The target is a type II toxin-antitoxin system RelE/ParE family toxin from Chlorobium.

Target sequence: MKYRIVSLAAEDLAGAVNYYEAQRAGLGSDFLDEFEASLDRICQCPDAWREVSHNHRRHLFRRFPYAVLYYNDGNEIIVSGVMNLRMDPEKQRQRIERM

Starting antibody Fv, with VH and VL each numbered sequentially: VH: QVQLVQSGAEVKKPGSSVKVSCKASGGNFSIYIYGWVRQAPGQGLEWVGSVFPLLNYTNYARKFQGRVTITADKSSNIAYMELTSLRFEDTAVYYCARALLDISSGGILQYYAALDVWGQGTTVTVSS VL: QSALTQPPSASGSPGQSVTISCTGTYNNIGRRNSVSWYQQHAGKVPKLMIFEVSERPSGVPDRFSGSKSGNTASLTVSGLQAEDEADYYCSSGSVFKGTYVFGGGTKLTVL

This is the structural model for those sequences.
Amino acid sequence: MKYRIVSLAAEDLAGAVNYYEAQRAGLGSDFLDEFEASLDRICQCPDAWREVSHNHRRHLFRRFPYAVLYYNDGNEIIVSGVMNLRMDPEKQRQRIERM
Amino acid sequence: QVQLVQSGAEVKKPGSSVKVSCKASGGNFSIYIYGWVRQAPGQGLEWVGSVFPLLNYTNYARKFQGRVTITADKSSNIAYMELTSLRFEDTAVYYCARALLDISSGGILQYYAALDVWGQGTTVTVSS
Amino acid sequence: QSALTQPPSASGSPGQSVTISCTGTYNNIGRRNSVSWYQQHAGKVPKLMIFEVSERPSGVPDRFSGSKSGNTASLTVSGLQAEDEADYYCSSGSVFKGTYVFGGGTKLTVL
Repeated sequence: MKYRIVSLAAEDLAGAVNYYEAQRAGLGSDFLDEFEASLDRICQCPDAWREVSHNHRRHLFRRFPYAVLYYNDGNEIIVSGVMNLRMDPEKQRQRIERM
Repeated sequence: QVQLVQSGAEVKKPGSSVKVSCKASGGNFSIYIYGWVRQAPGQGLEWVGSVFPLLNYTNYARKFQGRVTITADKSSNIAYMELTSLRFEDTAVYYCARALLDISSGGILQYYAALDVWGQGTTVTVSS
Repeated sequence: QSALTQPPSASGSPGQSVTISCTGTYNNIGRRNSVSWYQQHAGKVPKLMIFEVSERPSGVPDRFSGSKSGNTASLTVSGLQAEDEADYYCSSGSVFKGTYVFGGGTKLTVL
């Protein structure tokens, strides 16, 4: 199954990669490895991951407190966010509702 | 009509450095991924490294790790590749290229690992 | 040294079909759809002919087609024309890390 990324999700990804690379050289690369692995798993089994609202799901990273937010529009996966799970739960909910 | 325009040919001595520029036209510079590919005389294509300006992220082929630095200047829309400690086997044409990106309405992006737009190439000759 | 293996040469007569193979591993070909093919005429810059295994950029004739089976990708050039004489390179890569590996190239001769 193919995927596409909304501009806001690309900005999320940029923020996370910059943050982790600033923490330690190479962590940004590790984050991107996790992101690509998450996309592979989502595309292989789109319905296997936790539903967070109607038709919207999340796939957790293994090494980082982040999730890929996505939905299936019938033919392809739309990545709508790369969300920091350490942010305030109300901000997390608001982000999901704006999707 | 996007173009990648590279800096001119360079003749260098062994042990020196070269810095090649690649100016992109057509807007949206930071959301594209730029790769550097070289081709020695009579040889095939070899990936050197890439920069993703939006992510402030670079990646290098293992062979060049420690000798190459790739950067991007978002304000001028220029990507750079610097190669140090030059050797005779670094003699090649160095291309910059831009990865294919589909931008649909509503800001939906699709990235591909495919080099769509190529610069004209920069010949670097390492000679004593 | 090349991570992707191509035959060094291929040939065909005008109007015939030629298939160029590109063999890698499960990790760089088998599990990925990021396979691309490039055409390079002598003294010219490379041109993207196929991406995502089988997709053609705008302006590439439909006589160029791509496929993949297992760890082997293939470029087929049908209805050979004299201008198809060029070097052809396959590649595989990662999308967001922007990494690439290239095949060693195949010189296609139109007889």

Every structure and outcome here is computed, and none rests on a measurement.

Do VH L54I and D102S together improve the fit of the starting design, the first parent, to the target?

No, predicted binding is far worse. In the parent, VH Leu54 in CDR-H2 grazes target Ala10 and Ala14, while VH Asp102 in CDR-H3 forms a salt bridge with target Arg4. Serine cannot supply that charge, but the variant has no reliable pose to show what each change does.

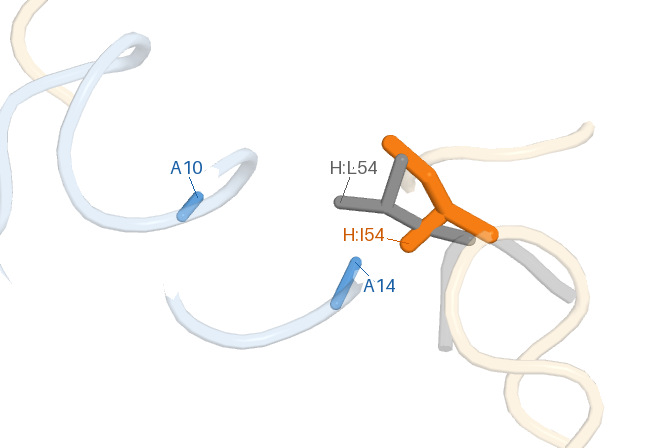
VH L54I beside target Ala10 and Ala14, with the old side chain in gray, the new one in orange and target residues in blue. In every panel, a dashed line is a polar contact in that particular model; the text counts only contacts that most of the models share.

If VH L54I is made alone, is the result a stronger or weaker predicted binder?

Much weaker, by prediction. VH Ile54 still brushes target Ala14 but no longer reaches Ala10. So small a difference hardly explains the drop; perhaps branching next to the backbone suits this loop poorly.

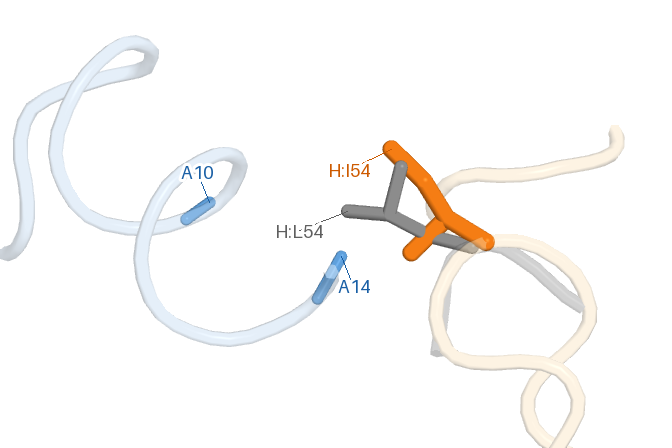
VH L54I with target Ala10 and Ala14.

Does VH L109M damage binding to the target?

It doesn't; predicted binding is about the same, and the parent stays. This CDR-H3 residue makes a hydrogen bond with target Ile5, backbone to backbone. Methionine keeps that bond and adds nothing, which probably explains the tie.

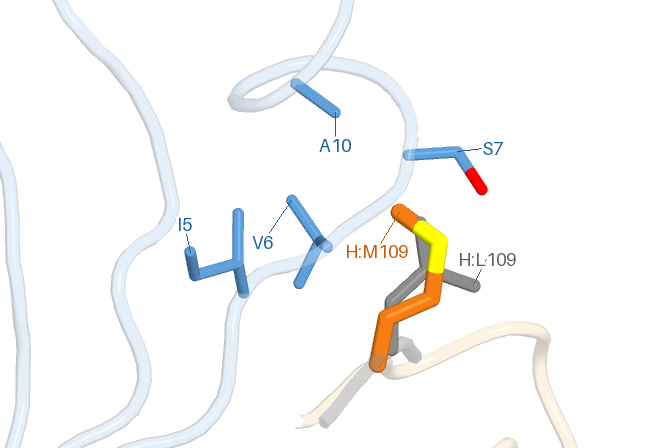
VH L109M with target Ile5, Val6, Ser7 and Ala10.

Would VH Y57D count as an affinity-maturing change?

No, it sharply erodes predicted affinity. VH Tyr57 in CDR-H2 lies against target Val17, Ser29 and Leu32 and hydrogen-bonds to Ser29. The variant cannot be placed with confidence, but a short, charged aspartate seems a poor cover for this largely nonpolar helical surface.

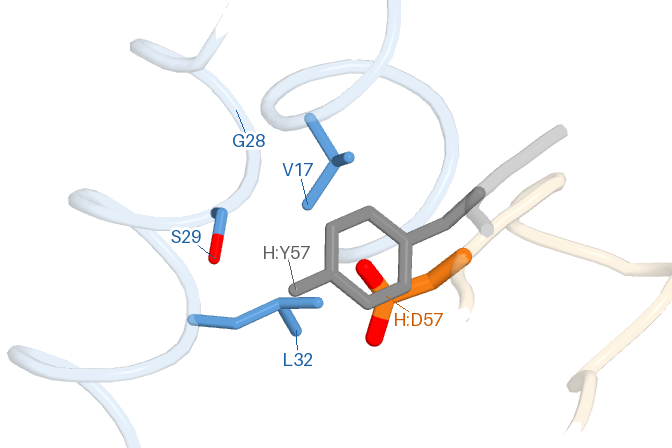
VH Y57D with target Val17, Gly28, Ser29 and Leu32.

Does the variant with VH L101S and VL F96Y bind less or more avidly than the parent?

Far less avidly, as modelled. VH position 101 has no lasting contact either way. VL Phe96 in CDR-L3 nestles among target Tyr3, Ile5, Phe35 and Glu36. Tyrosine hydrogen-bonds to Tyr3 instead of packing against it and reaches target Leu39, but loses the backbone hydrogen bond to Glu36.

Elsewhere, VH Leu55 trades packing against target Leu32 for a backbone hydrogen bond to Asn18, VH Gln110 shifts its packing from target Arg4 to Tyr3, and the VH Asp102 salt bridge breaks. The added hydroxyl may unsettle the interface, though this variant cannot separate the two changes.

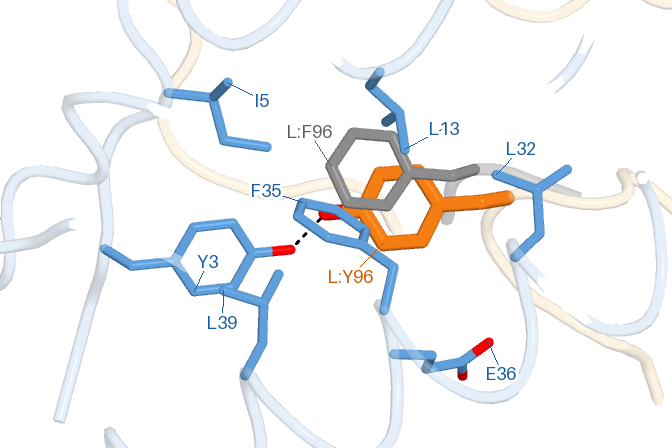
VL F96Y with target Tyr3, Ile5, Phe35, Glu36 and Leu39.

True or false: with VH Q110I, the antibody no longer binds as well as the parent?

True, it is predicted to bind far less well. VH Gln110 in CDR-H3 rests against target Arg4 and hydrogen-bonds to it and to the backbone of target Tyr3. Isoleucine keeps only the packing, while VH Asp102 loses its salt bridge and VH Tyr57 leaves target Val17. This strand probably prefers a longer, flexible side chain with a polar tip.

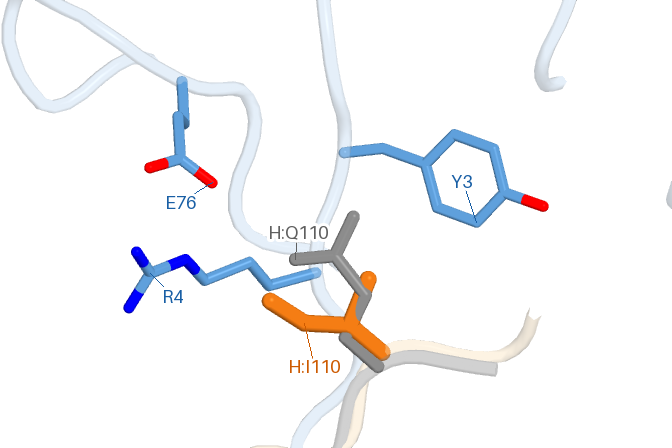
VH Q110I with target Tyr3, Arg4 and Glu76.

Do VH L54R and Q110Y improve complementarity at the interface?

No, computed binding worsens greatly. VH Arg54 only skims target Ser7, Ala10 and Ala14. VH Tyr110 leans on target Arg4 without glutamine's hydrogen bonds, and the VH Asp102 salt bridge again disappears. Either change could be responsible, as both positions have proved sensitive alone.

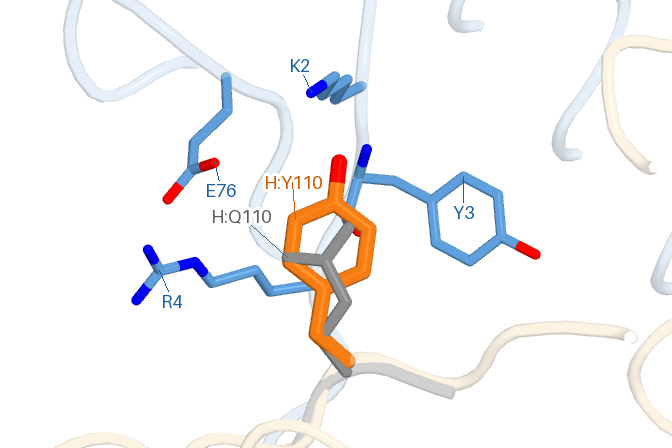
VH Q110Y with target Lys2, Tyr3, Arg4 and Glu76.

With VH Y57T and VL K97S, would you expect a stronger or weaker binder?

The prediction is a much weaker one. In the parent, VL Lys97 in CDR-L3 forms a salt bridge with target Asp33 and a backbone hydrogen bond to Glu36, and it joins VH Tyr57 against target Ser29 and Leu32. No dependable pose emerges for the variant; the shorter side chains presumably fall short of this helix.

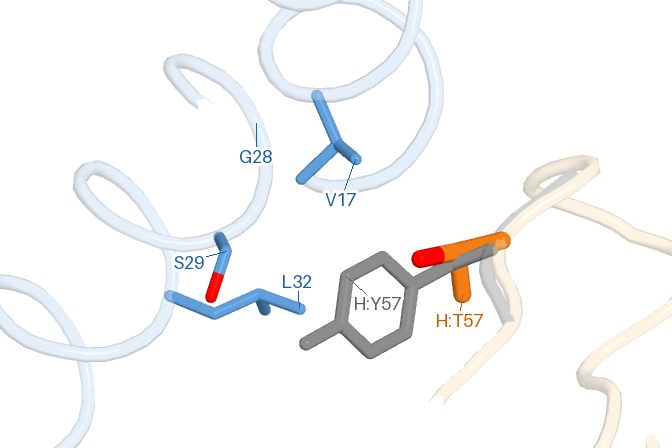
VH Y57T, laid onto the parent's pose, with target Val17, Gly28, Ser29 and Leu32.

Does VL R31Y harm binding?

It does; predicted binding suffers. VL Arg31 in CDR-L1 forms a salt bridge with target Asp40, whereas tyrosine merely rests against that residue. A neutral ring apparently does not make up for the lost charge pairing.

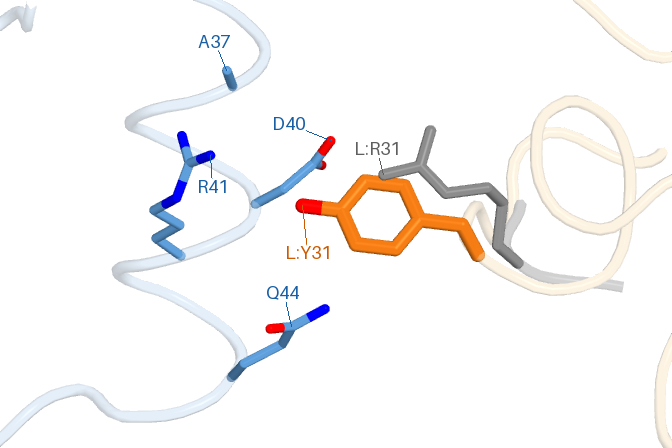
VL R31Y with target Ala37, Asp40, Arg41 and Gln44.

Would VH L54V together with VL R31V mature affinity?

No, predicted affinity falls steeply. The parent's VH Leu54 lightly touches target Ala10 and Ala14, and its VL Arg31 pairs with target Asp40. Valine brings branching near the backbone to the first site and removes the charge from the second. Both may matter, but the pose is too uncertain to tell.

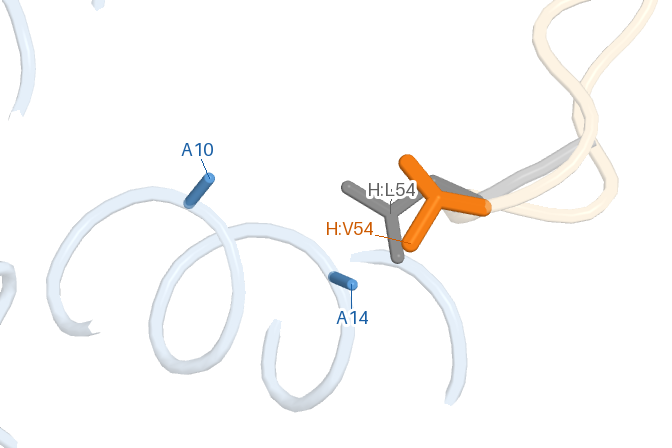
VH L54V with target Ala10 and Ala14.

Does the VH L109Y variant bind less or more avidly than the parent?

More avidly, by prediction, and it becomes the new parent. VH Tyr109 keeps the backbone hydrogen bond with target Ile5 and also settles against Ser7 and Ala10 at the start of a target helix. Nearby, VH Ser104 gains a hydrogen bond to target Arg4, while one from the VH Gly107 backbone to target Ser7 is lost. The ring seems to cover surface that leucine and methionine leave unused.

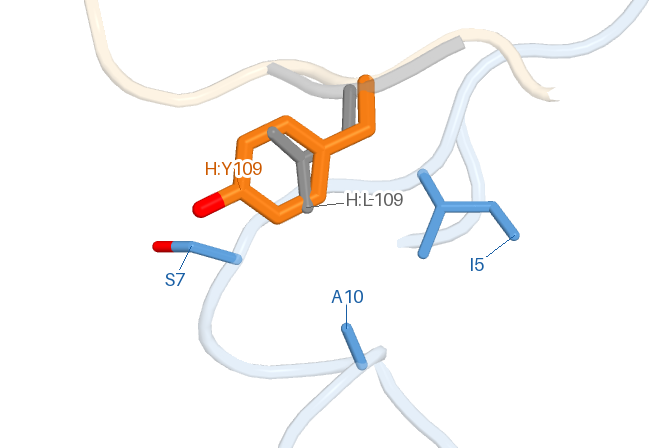
VH L109Y with target Ile5, Ser7 and Ala10.

True or false: adding VH D102F and G107D leaves the antibody binding less well than its new parent?

True, modelled binding is far poorer. In this parent, VH Asp102 pairs with target Arg4, and VH Gly107 has a hydrogen bond to target Ser7 that runs between their backbones. Neither replacement holds a steady contact, and the antibody sits differently on the target. Losing either the charge pair or glycine's flexibility could disturb CDR-H3.

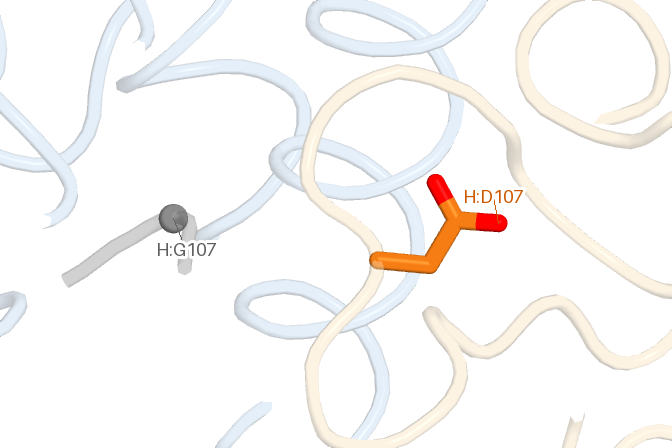
VH G107D, with the parent laid onto the variant's pose and no target residue near enough to draw.

Does VH Y32S improve the fit to the target?

No, predicted binding is essentially unchanged, and the change is not kept. Neither tyrosine nor serine at this CDR-H1 position steadily touches the target, which may explain the tolerance. VH Gln110 loses its hydrogen bond to target Arg4 at no evident cost.

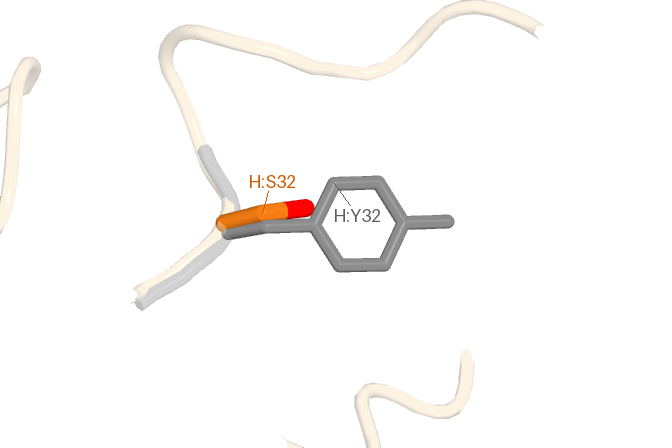
VH Y32S, with no target residue near enough to draw.

If VH N56H and Y57R are made together, is the binder stronger or weaker?

Much weaker, as computed. VH His56 packs against target Asn18, which asparagine only grazes. VH Arg57 stays on target Val17 and gains a salt bridge with Glu21, but gives up tyrosine's hold on target Ser29 and Leu32. Hydrogen bonds also appear from VH Gln110 to the target Tyr3 backbone and from VL Ser94 to target Glu36. The tyrosine's contacts may outweigh all these gains, although VH His56 could share the blame.

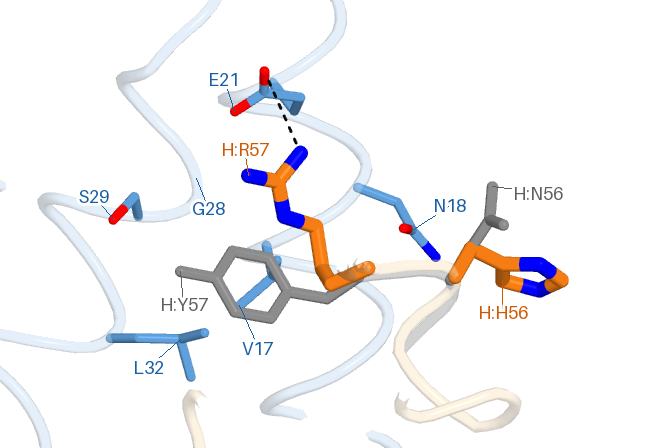
VH Y57R and N56H with target Val17, Asn18, Glu21, Ser29 and Leu32.

Does VL F96Y, as the only change to the parent, damage binding?

It does; predicted binding suffers badly. Here VL Phe96 sits among target Tyr3, Ile5, Phe35, Glu36 and Leu39. The variant yields no trustworthy pose, but its only difference is a hydroxyl, which suggests that this mostly hydrophobic pocket accommodates an extra polar group poorly.

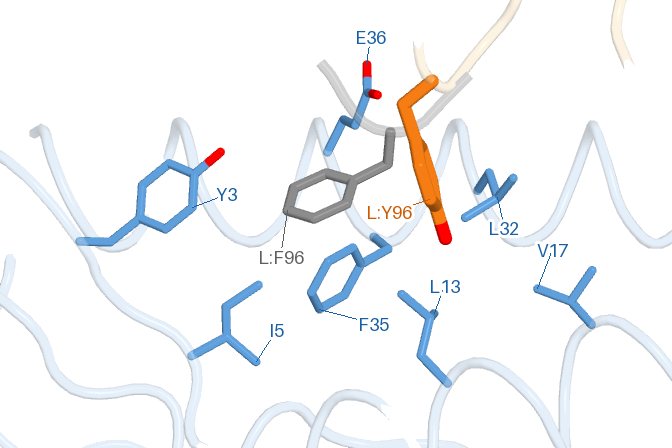
VL F96Y, laid onto the parent's pose, with target Tyr3, Ile5, Leu32, Phe35 and Glu36.

Would VH I108E and Q110R be considered an affinity-maturing pair?

Yes, predicted affinity rises, and both changes are kept. VH Glu108 lies against target Arg4, as isoleucine does, and also reaches Val6. VH Arg110 gives up glutamine's contacts with Arg4 to rest on target Tyr3. VH Ser104 now packs against Arg4 and VL Ser94 hydrogen-bonds to target Glu36, while the backbone bond between VH Gly107 and target Ser7 goes.

Neither new charge forms a salt bridge, so the gain may come from long side chains covering more of the target strand. Neither change can be credited alone.

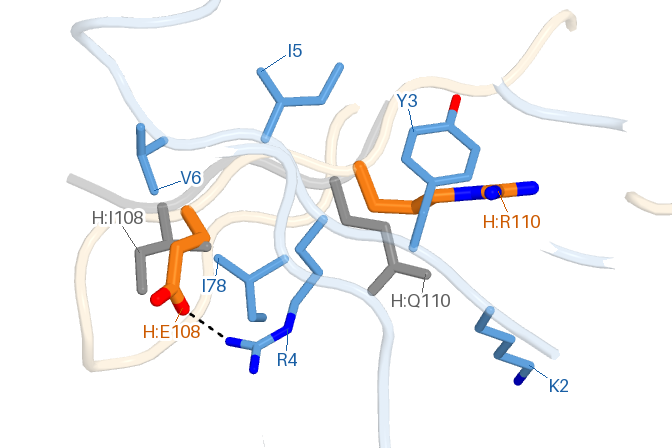
VH I108E and Q110R with target Lys2, Tyr3, Arg4, Ile5, Val6 and Ile78.

Which design comes out best overall?

The one carrying VH I108E, L109Y and Q110R. It is predicted to bind far better than the starting design, with a confidently modelled interface.

Its sequence: VH: QVQLVQSGAEVKKPGSSVKVSCKASGGNFSIYIYGWVRQAPGQGLEWVGSVFPLLNYTNYARKFQGRVTITADKSSNIAYMELTSLRFEDTAVYYCARALLDISSGGEYRYYAALDVWGQGTTVTVSS VL: QSALTQPPSASGSPGQSVTISCTGTYNNIGRRNSVSWYQQHAGKVPKLMIFEVSERPSGVPDRFSGSKSGNTASLTVSGLQAEDEADYYCSSGSVFKGTYVFGGGTKLTVL

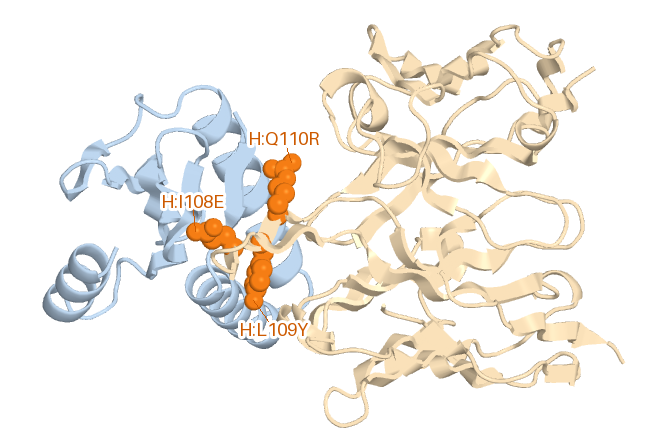
The whole final complex, with the target in pale blue, the antibody in pale orange and the side chains of VH Glu108, Tyr109 and Arg110 as orange spheres.

What does this target want from a binder?

Across the target's helices, the predictions favor keeping the original anchors. VL Phe96 supplies a nonpolar ring for the pocket around target Ile5 and Phe35. VH Leu55 and Tyr57 cover the hydrophobic patch of target Leu13, Ala14, Val17 and Leu32, with the tyrosine also hydrogen-bonding to Ser29. VL Lys97 offers a long, positive side chain to target Asp33.

Along the target strand from Tyr3 to Val6, they favor a CDR-H3 that keeps its backbone bond to target Ile5 and adds packing around it: tyrosine at VH 109, flanked by glutamate at 108 and arginine at 110 as a pair.

They disfavor isoleucine at VH 54 or 110, aspartate at VH 57, a hydroxyl on the VL 96 ring and tyrosine in place of VL Arg31. Keeping VH Asp102 also looks prudent, although it is only replaced alongside other changes, and neither its salt bridge nor that of VL Arg31 appears among the final contacts. New contacts do not guarantee better predicted binding, especially when they come at the expense of an aromatic anchor.